Antibody variants against a Planctomycetota translation initiation factor

The target is a translation initiation factor from Planctomycetota: MSRLFAGTEWDQPPQCERCGLFEEECKCPPSTEKAAAKPLASPSSQTARVAVEKRKRGKLMTVVRGLSAAENDLPALLTQLKNCCGAGGTVKEEQIEIQGDHLERIRQMLADMGYRLK

The starting antibody Fv, numbered sequentially along each chain, is: VH: EVQLVQSGAEVKKPGESLKISCKGSGYIFTKDFIGWVRQMPGKGLEWMGDIVPSSGNTTYSEKFKVQVTISADKSISTAYLQWSSLKASDTAMYYCARLYHNPEILSPNGLDYWGQGTLVTVSS VL: DIVMTQTPLSLSVTPGQPASISCRSSQSLLGGNGNINLHWYLQKPGQSPQLLIYKVSNRASGVPDRFSGSGSGTDFTLKISRVEAEDVGVYYCSQRYMMIGTFGQGTKVEIK

Predicted starting complex, target first:
Amino acid sequence: MSRLFAGTEWDQPPQCERCGLFEEECKCPPSTEKAAAKPLASPSSQTARVAVEKRKRGKLMTVVRGLSAAENDLPALLTQLKNCCGAGGTVKEEQIEIQGDHLERIRQMLADMGYRLK
Amino acid sequence: EVQLVQSGAEVKKPGESLKISCKGSGYIFTKDFIGWVRQMPGKGLEWMGDIVPSSGNTTYSEKFKVQVTISADKSISTAYLQWSSLKASDTAMYYCARLYHNPEILSPNGLDYWGQGTLVTVSS
Amino acid sequence: DIVMTQTPLSLSVTPGQPASISCRSSQSLLGGNGNINLHWYLQKPGQSPQLLIYKVSNRASGVPDRFSGSGSGTDFTLKISRVEAEDVGVYYCSQRYMMIGTFGQGTKVEIK
């Protein structure tokens, strides 16, 4: 995933289409030099909390908390975790939810990525 | 002492199902993972996948993901590798092995104890 | 998947002489936590594999100190300072980054 520091037109990351946000002037931003996206924070400066929660009809979910969208590419992280766990999942309110009990695997994967764990 | 004892050799025909077993003893079975490794005749080792026995969750090599099922029955400290329909190309030696897991370190030390292997021969 | 490439694939050694086996990965194995889950296994003739070295340089229990491992990034080496008859077999490097494992092709070590 090359967004670690991708920083050219886009500005906008986010949105404008570039990225779908609305603060700009097109920021769209000026088509040329877009504001550089803020770099994501290092995993080693962040602490993830992982827990298994019981949901409706007794279904289990593994939930990752403590990782903000400002510091992490949560959709990309979700994709990595889903693929390794072989399960569905979603990002909800800056939390990653993966169907099933994957506590041990998700904790090891996050540690391999460099996150601190609680 | 840690031991992994596998079920005996199997001779099968294409299309048949098979479930082979790996029983662990000498450690707390649900604390560590069990991996499965294939070795085709005259070839090297291939990781197939592993299971977390406490939860039943598995991770598979993409190559094997739809070919086999890994499962465990923690009440009898046993992991399984299963085919619904064997092919001649499944002829191989299959090993189970323990992947040491420490939730405080989160950095496994490799496959530290191995079963004796189960030879599966599939021929017409 | 991360490809592990071993060289040489076969090695014939005079007893008492050193041996060296190289393992290269298709991408860095350095985890964000500083760990490198690169391991070495020995499969003696007719036996199951056994763990020899874990996490690059740590000898498994009971492994003689004539075995040593080193390396970083994508290049790793197993050395046997003086090969003995009992060291004959196939040596495999293995990685397990992000819970997905792969093995090298193996290096067969024989005595001349």

All structures and binding outcomes here are predictions, untested by experiment.

The first design changes heavy-chain phenylalanine 33 to serine and light-chain asparagine 33 to isoleucine. The phenylalanine rests on target Glu104 and Gln108, while the asparagine lies against target Ala111 and hydrogen bonds to its backbone. Introducing both mutations sharply lowers predicted affinity. The model cannot place this antibody reliably, so neither mutation can be singled out, and the starting design remains the parent.

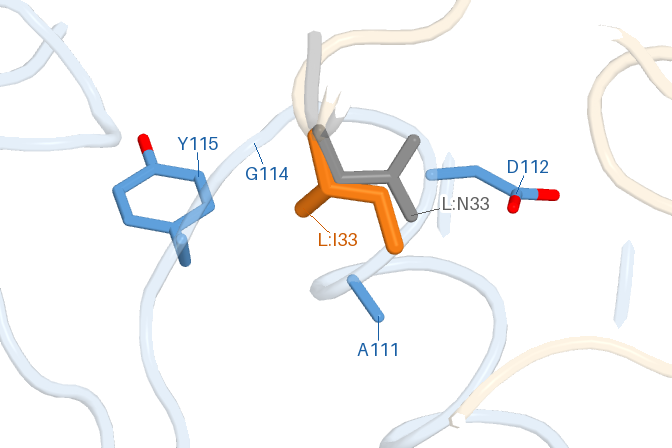
Light-chain asparagine 33 (gray) to isoleucine (orange), overlaid on the parent's pose, with target Ala111, Asp112, Gly114 and Tyr115 in blue. Dashes in these pictures mark polar contacts in a single prediction; the description keeps to bonds found in a majority of the models.

Next is heavy-chain isoleucine 51 to tyrosine, at a CDR-H2 position that grazes target Arg105. Per the model, this probably lowers affinity, and it is dropped. The tyrosine makes no lasting target contact, and heavy-chain Asp50 loses its salt bridge and backbone hydrogen bond to Arg105. The bulky ring may be displacing its neighbor.

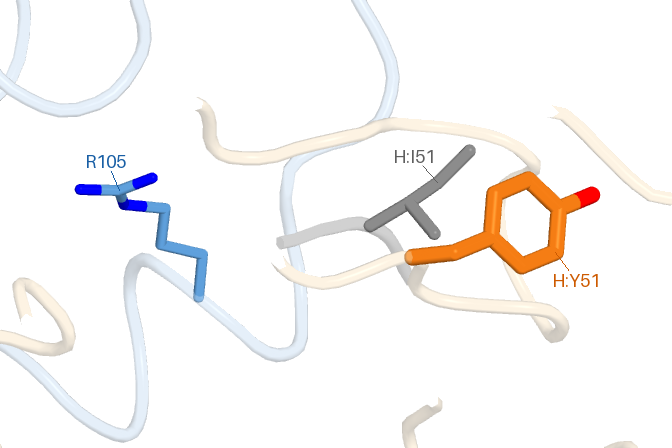
Heavy-chain isoleucine 51 to tyrosine, with target Arg105.

Heavy-chain valine 52 to threonine comes paired with light-chain methionine 98 to phenylalanine. The valine leans on target Arg105; the methionine covers target Met109 and Met113, its backbone bonding to Asp112. With both mutations, the complex is predicted to hold as before, so the parent stays. Threonine hydrogen bonds to Arg105, and phenylalanine keeps the methionine's contacts while also pressing on Asp112, so each plausibly fills the old role.

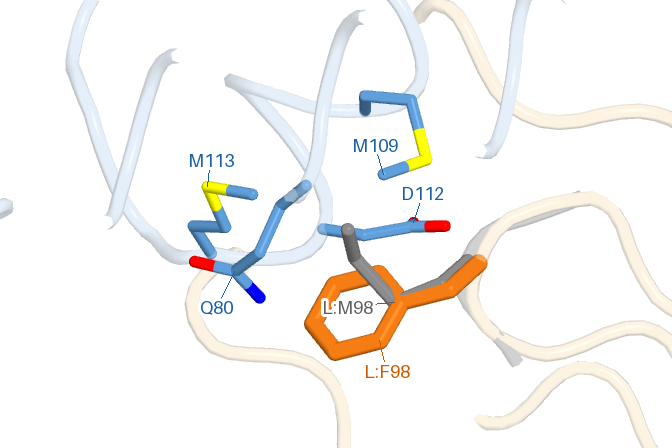
Light-chain methionine 98 to phenylalanine, with target Gln80, Met109, Asp112 and Met113.

Light-chain arginine 96 to lysine alters a CDR-L3 residue whose positive charge sits close to target Arg105. With lysine in place, computed binding stays level, and the parent is kept. Lysine stands clear of the target, but heavy-chain Phe33 and His101 lose contact with target Gln108, perhaps offsetting any relief from repulsion.

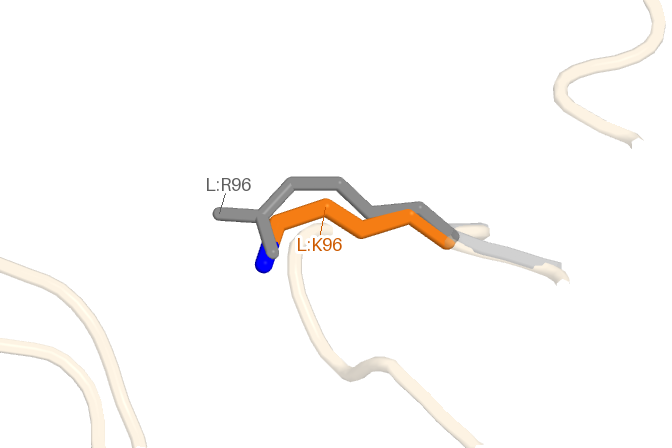
Light-chain arginine 96 to lysine, with the parent overlaid on the new pose and no target residue near enough to draw.

Heavy-chain isoleucine 51 to leucine returns to the residue grazing target Arg105. This variant is expected to bind on par with the parent, and is not adopted. Leucine brushes Arg105 likewise, and although heavy-chain Asn57 loses some hydrogen bonding, the heavy-chain Asp50 salt bridge survives. A similarly sized aliphatic side chain seems easier to accommodate than tyrosine.

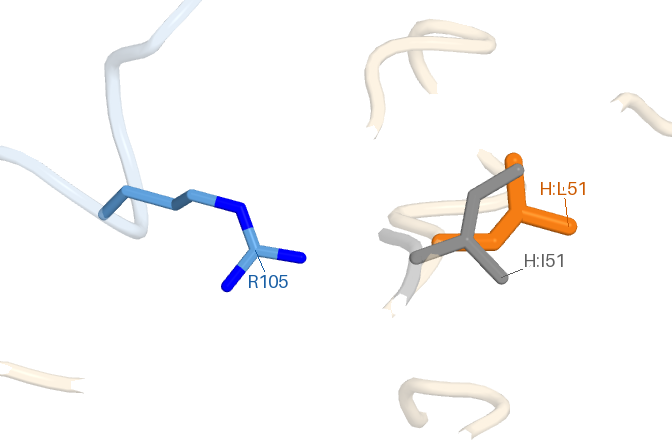
Heavy-chain isoleucine 51 to leucine, with target Arg105.

Heavy-chain asparagine 57 to glutamate replaces a CDR-H2 residue that hydrogen bonds to the target's Asp101 backbone, His102 and Arg105. Introducing glutamate keeps predicted affinity about the same, and the parent stands. Of those bonds only the one to His102 remains, but new packing against Arg105 may compensate.

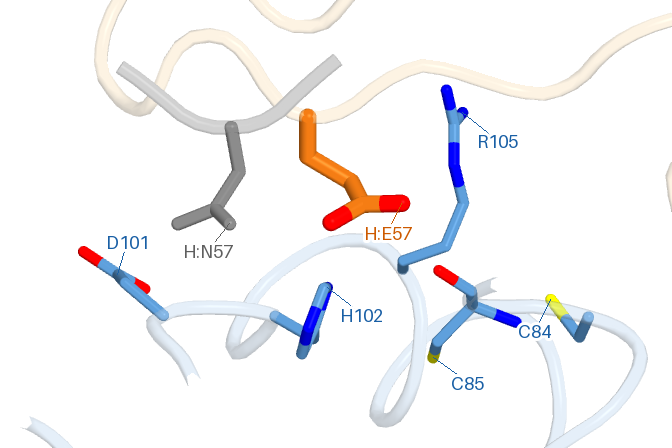
Heavy-chain asparagine 57 to glutamate, with target Asp101, His102 and Arg105.

The next design combines two light-chain mutations, glycine 32 to tyrosine and methionine 98 to tryptophan. The glycine, in CDR-L1, bonds backbone to backbone with target Asp112, and the methionine covers target Met109 and Met113. Per the model, the pair probably lowers affinity severely, and it is discarded. No dependable binding geometry emerges; either large ring could be crowding the target helix.

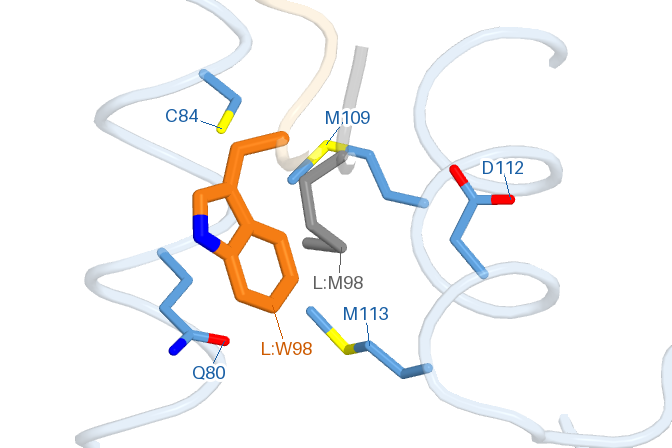
Light-chain methionine 98 to tryptophan, with target Gln80, Cys84, Met109, Asp112 and Met113.

Light-chain arginine 96 to tyrosine again changes the residue beside target Arg105. Owing to this mutation, the modelled complex strengthens, and the design becomes the parent. Tyrosine only skims target Arg105 and Asp112, while light-chain Tyr97 settles against Asp112. Target Gln108 trades its contacts with heavy-chain Phe33 and His101 for a bond to the heavy-chain Leu106 backbone. Lysine brings the same trade without a gain, so removing the positive charge is the likelier explanation.

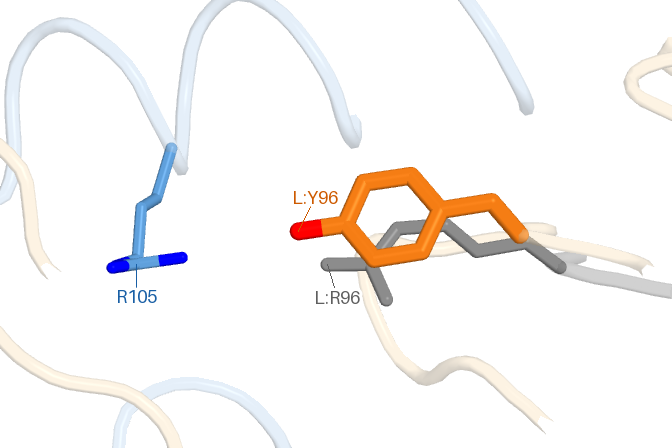
Light-chain arginine 96 to tyrosine, with target Arg105.

Heavy-chain histidine 101 to valine changes a CDR-H3 residue that hydrogen bonds to target Glu104. With valine in place, predicted binding falls, so histidine stays. Valine merely brushes target Gln108 and has no side-chain donor for the glutamate, which probably accounts for the loss.

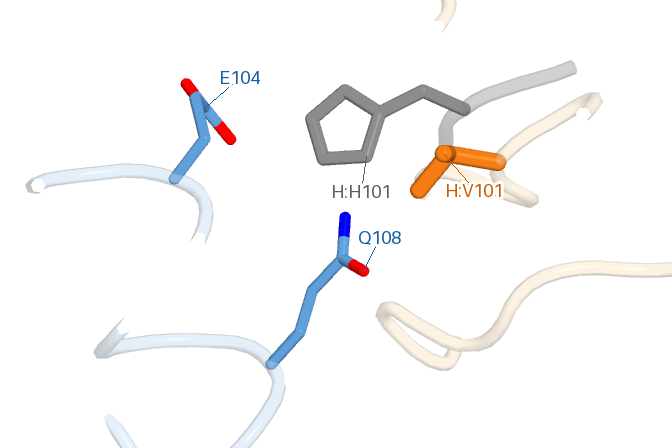
Heavy-chain histidine 101 to valine, with target Glu104 and Gln108.

Heavy-chain threonine 58 to arginine involves a CDR-H2 residue in marginal contact with target Arg105. The variant is expected to bind much like the parent, which is retained. Arginine is equally peripheral and no other contacts change, suggesting that this side chain points away from the interface.

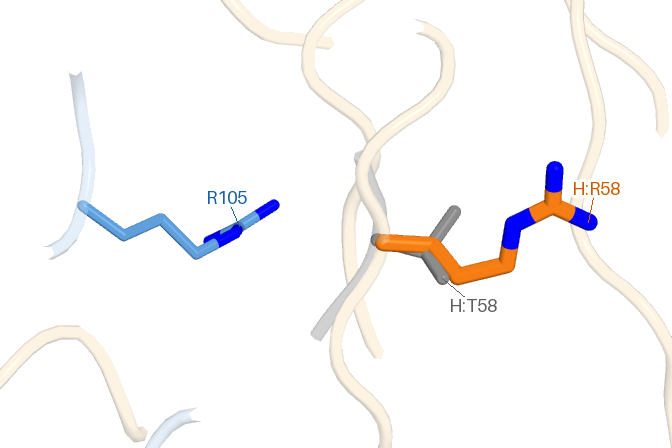
Heavy-chain threonine 58 to arginine, with target Arg105.

One position along, heavy-chain threonine 59 to glutamate replaces a residue that lies against target Arg105 and hydrogen bonds to it. Introducing glutamate lowers computed affinity, and it is set aside. Despite its complementary charge, it scarcely reaches target Arg105 or Cys84, and heavy-chain Asn57 loses several contacts. The longer side chain probably fits poorly here.

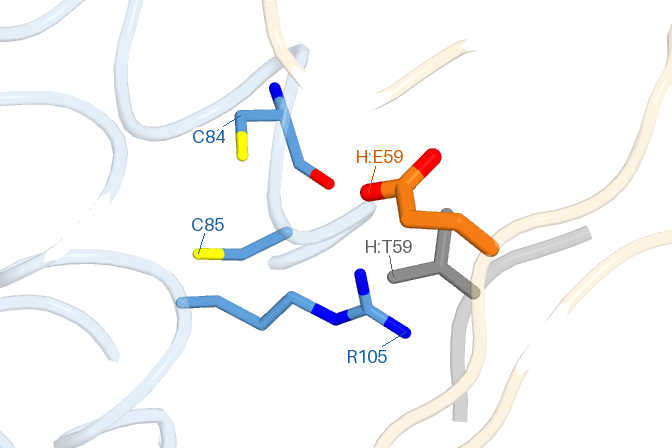
Heavy-chain threonine 59 to glutamate, with target Cys84, Cys85 and Arg105.

Light-chain glycine 32 to alanine adds a methyl group where the backbone bonds to target Asp112. Per the model, this probably lowers affinity drastically, so glycine stays. There is no reliable pose to inspect, but the loop may need a conformation or close approach that only glycine allows. That would also fit the earlier design carrying tyrosine here.

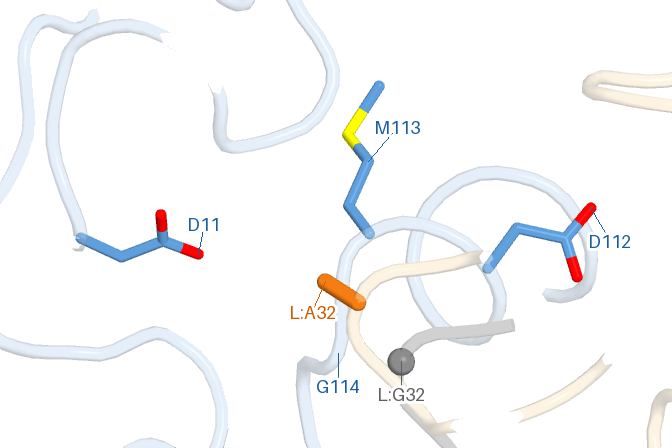
Light-chain glycine 32 to alanine, with target Asp11, Asp112, Met113 and Gly114.

Heavy-chain asparagine 57 to serine shortens the residue bonded to the target's Asp101 backbone, His102 and Arg105. Owing to this mutation, the predicted complex strengthens greatly, giving a new parent. Serine keeps the bonds to His102 and Arg105, heavy-chain Ser55 takes over the Asp101 backbone, and heavy-chain Thr59 bonds to the backbone of target Cys84. Being smaller than asparagine or glutamate, serine may let CDR-H2 seat more closely.

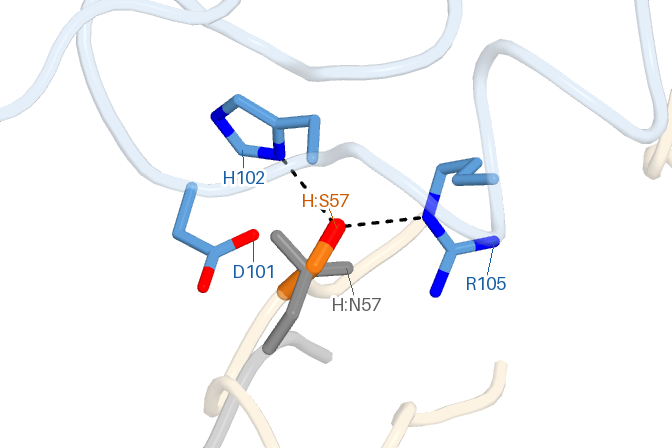
Heavy-chain asparagine 57 to serine, with target Asp101, His102 and Arg105.

Light-chain tyrosine 96 to arginine restores the starting residue where tyrosine now just skims target Asp112. With arginine back in place, modelled binding stays level, and the parent keeps tyrosine. Arginine again approaches target Arg105, but now hydrogen bonds to target Gln108, possibly balancing the repulsion. Tyrosine's advantage thus seems to depend on its surroundings.

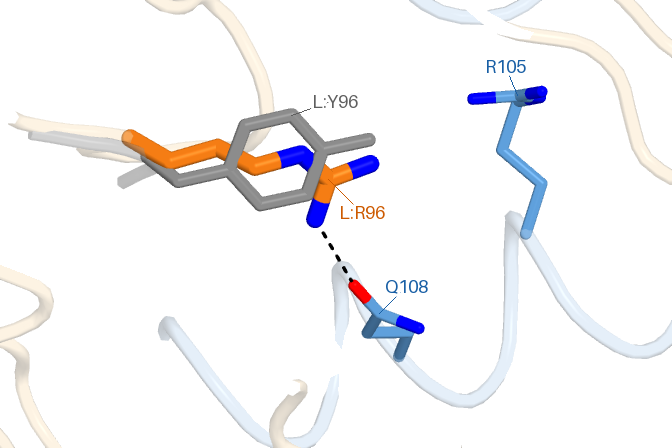
Light-chain tyrosine 96 to arginine, with target Arg105 and Gln108.

Heavy-chain proline 108 to leucine is tried together with light-chain glycine 31 to leucine. The proline, in CDR-H3, rests on target Gln108, and the glycine, in CDR-L1, hardly meets target Asp112. This variant is predicted to bind more strongly than the parent, and replaces it. The heavy-chain leucine keeps the Gln108 contact, and the light-chain leucine lies against Asp112. Extra buried surface is a plausible reason, though the two contributions cannot be separated.

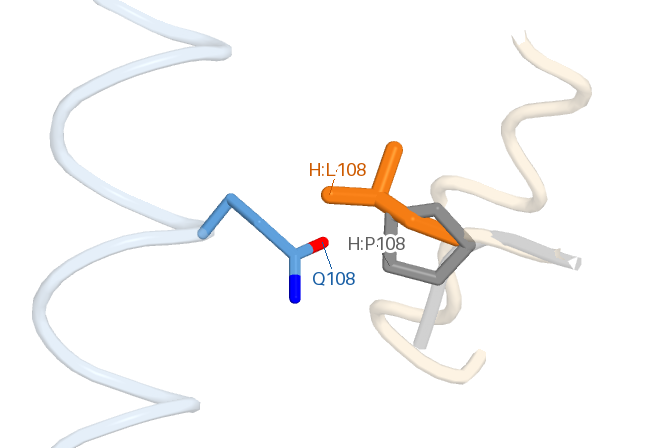
Heavy-chain proline 108 to leucine, with target Gln108.

Light-chain asparagine 33 to histidine revisits the residue bonded to the backbone of target Ala111. Introducing histidine leaves predicted affinity about unchanged, and asparagine is kept. Histidine loses the bond and only grazes target Ala111 and Gly114, so that bond appears dispensable in this parent.

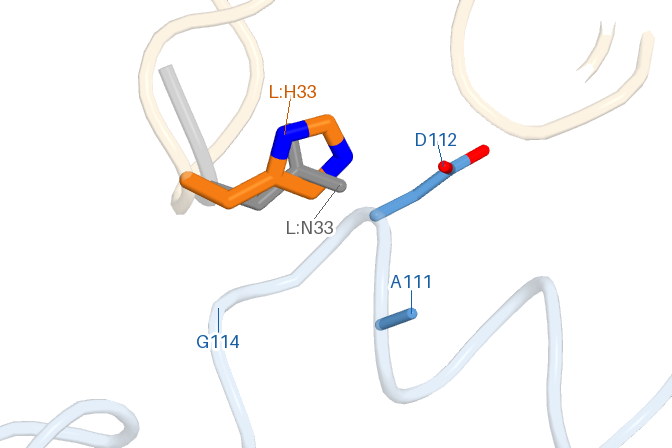
Light-chain asparagine 33 to histidine, with target Ala111, Asp112 and Gly114.

The best design carries heavy-chain Ser57 and Leu108 with light-chain Leu31 and Tyr96. Its interface is confidently modelled, and it is predicted to bind far better than the start: VH: EVQLVQSGAEVKKPGESLKISCKGSGYIFTKDFIGWVRQMPGKGLEWMGDIVPSSGSTTYSEKFKVQVTISADKSISTAYLQWSSLKASDTAMYYCARLYHNPEILSLNGLDYWGQGTLVTVSS VL: DIVMTQTPLSLSVTPGQPASISCRSSQSLLLGNGNINLHWYLQKPGQSPQLLIYKVSNRASGVPDRFSGSGSGTDFTLKISRVEAEDVGVYYCSQYYMMIGTFGQGTKVEIK

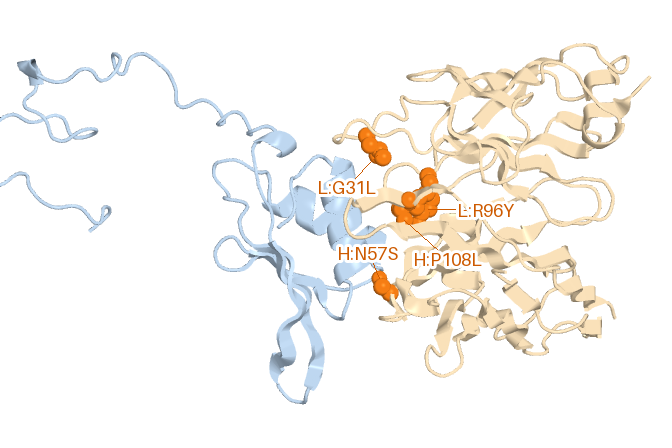
The final complex, with the target pale blue, the antibody pale orange and side chains that differ from the start as orange spheres.

The predictions favor a binder that follows the target helix from Glu104 to Met113, with polar contacts at one end and mostly hydrophobic ones toward the other. Around target Arg105 and neighboring Asp101, His102 and Cys84, they favor the salt bridge from heavy-chain Asp50 and short hydroxyl side chains at heavy-chain 55, 57 and 59. Beside target Glu104, histidine is preferred to valine at heavy-chain 101. Further along, heavy-chain Leu106 and Leu108 cover target Gln108, light-chain Met98 and Met99 meet the target's Met109 and Met113 patch, and light-chain Leu31 and Gly32 hold target Asp112 through packing and a backbone bond.

The predictions argue most strongly against replacing that glycine, and also against a bulky ring at heavy-chain 51 or glutamate at heavy-chain 59, however inviting the nearby target arginine looks. At light-chain 96, uncharged tyrosine is predicted to match or beat arginine.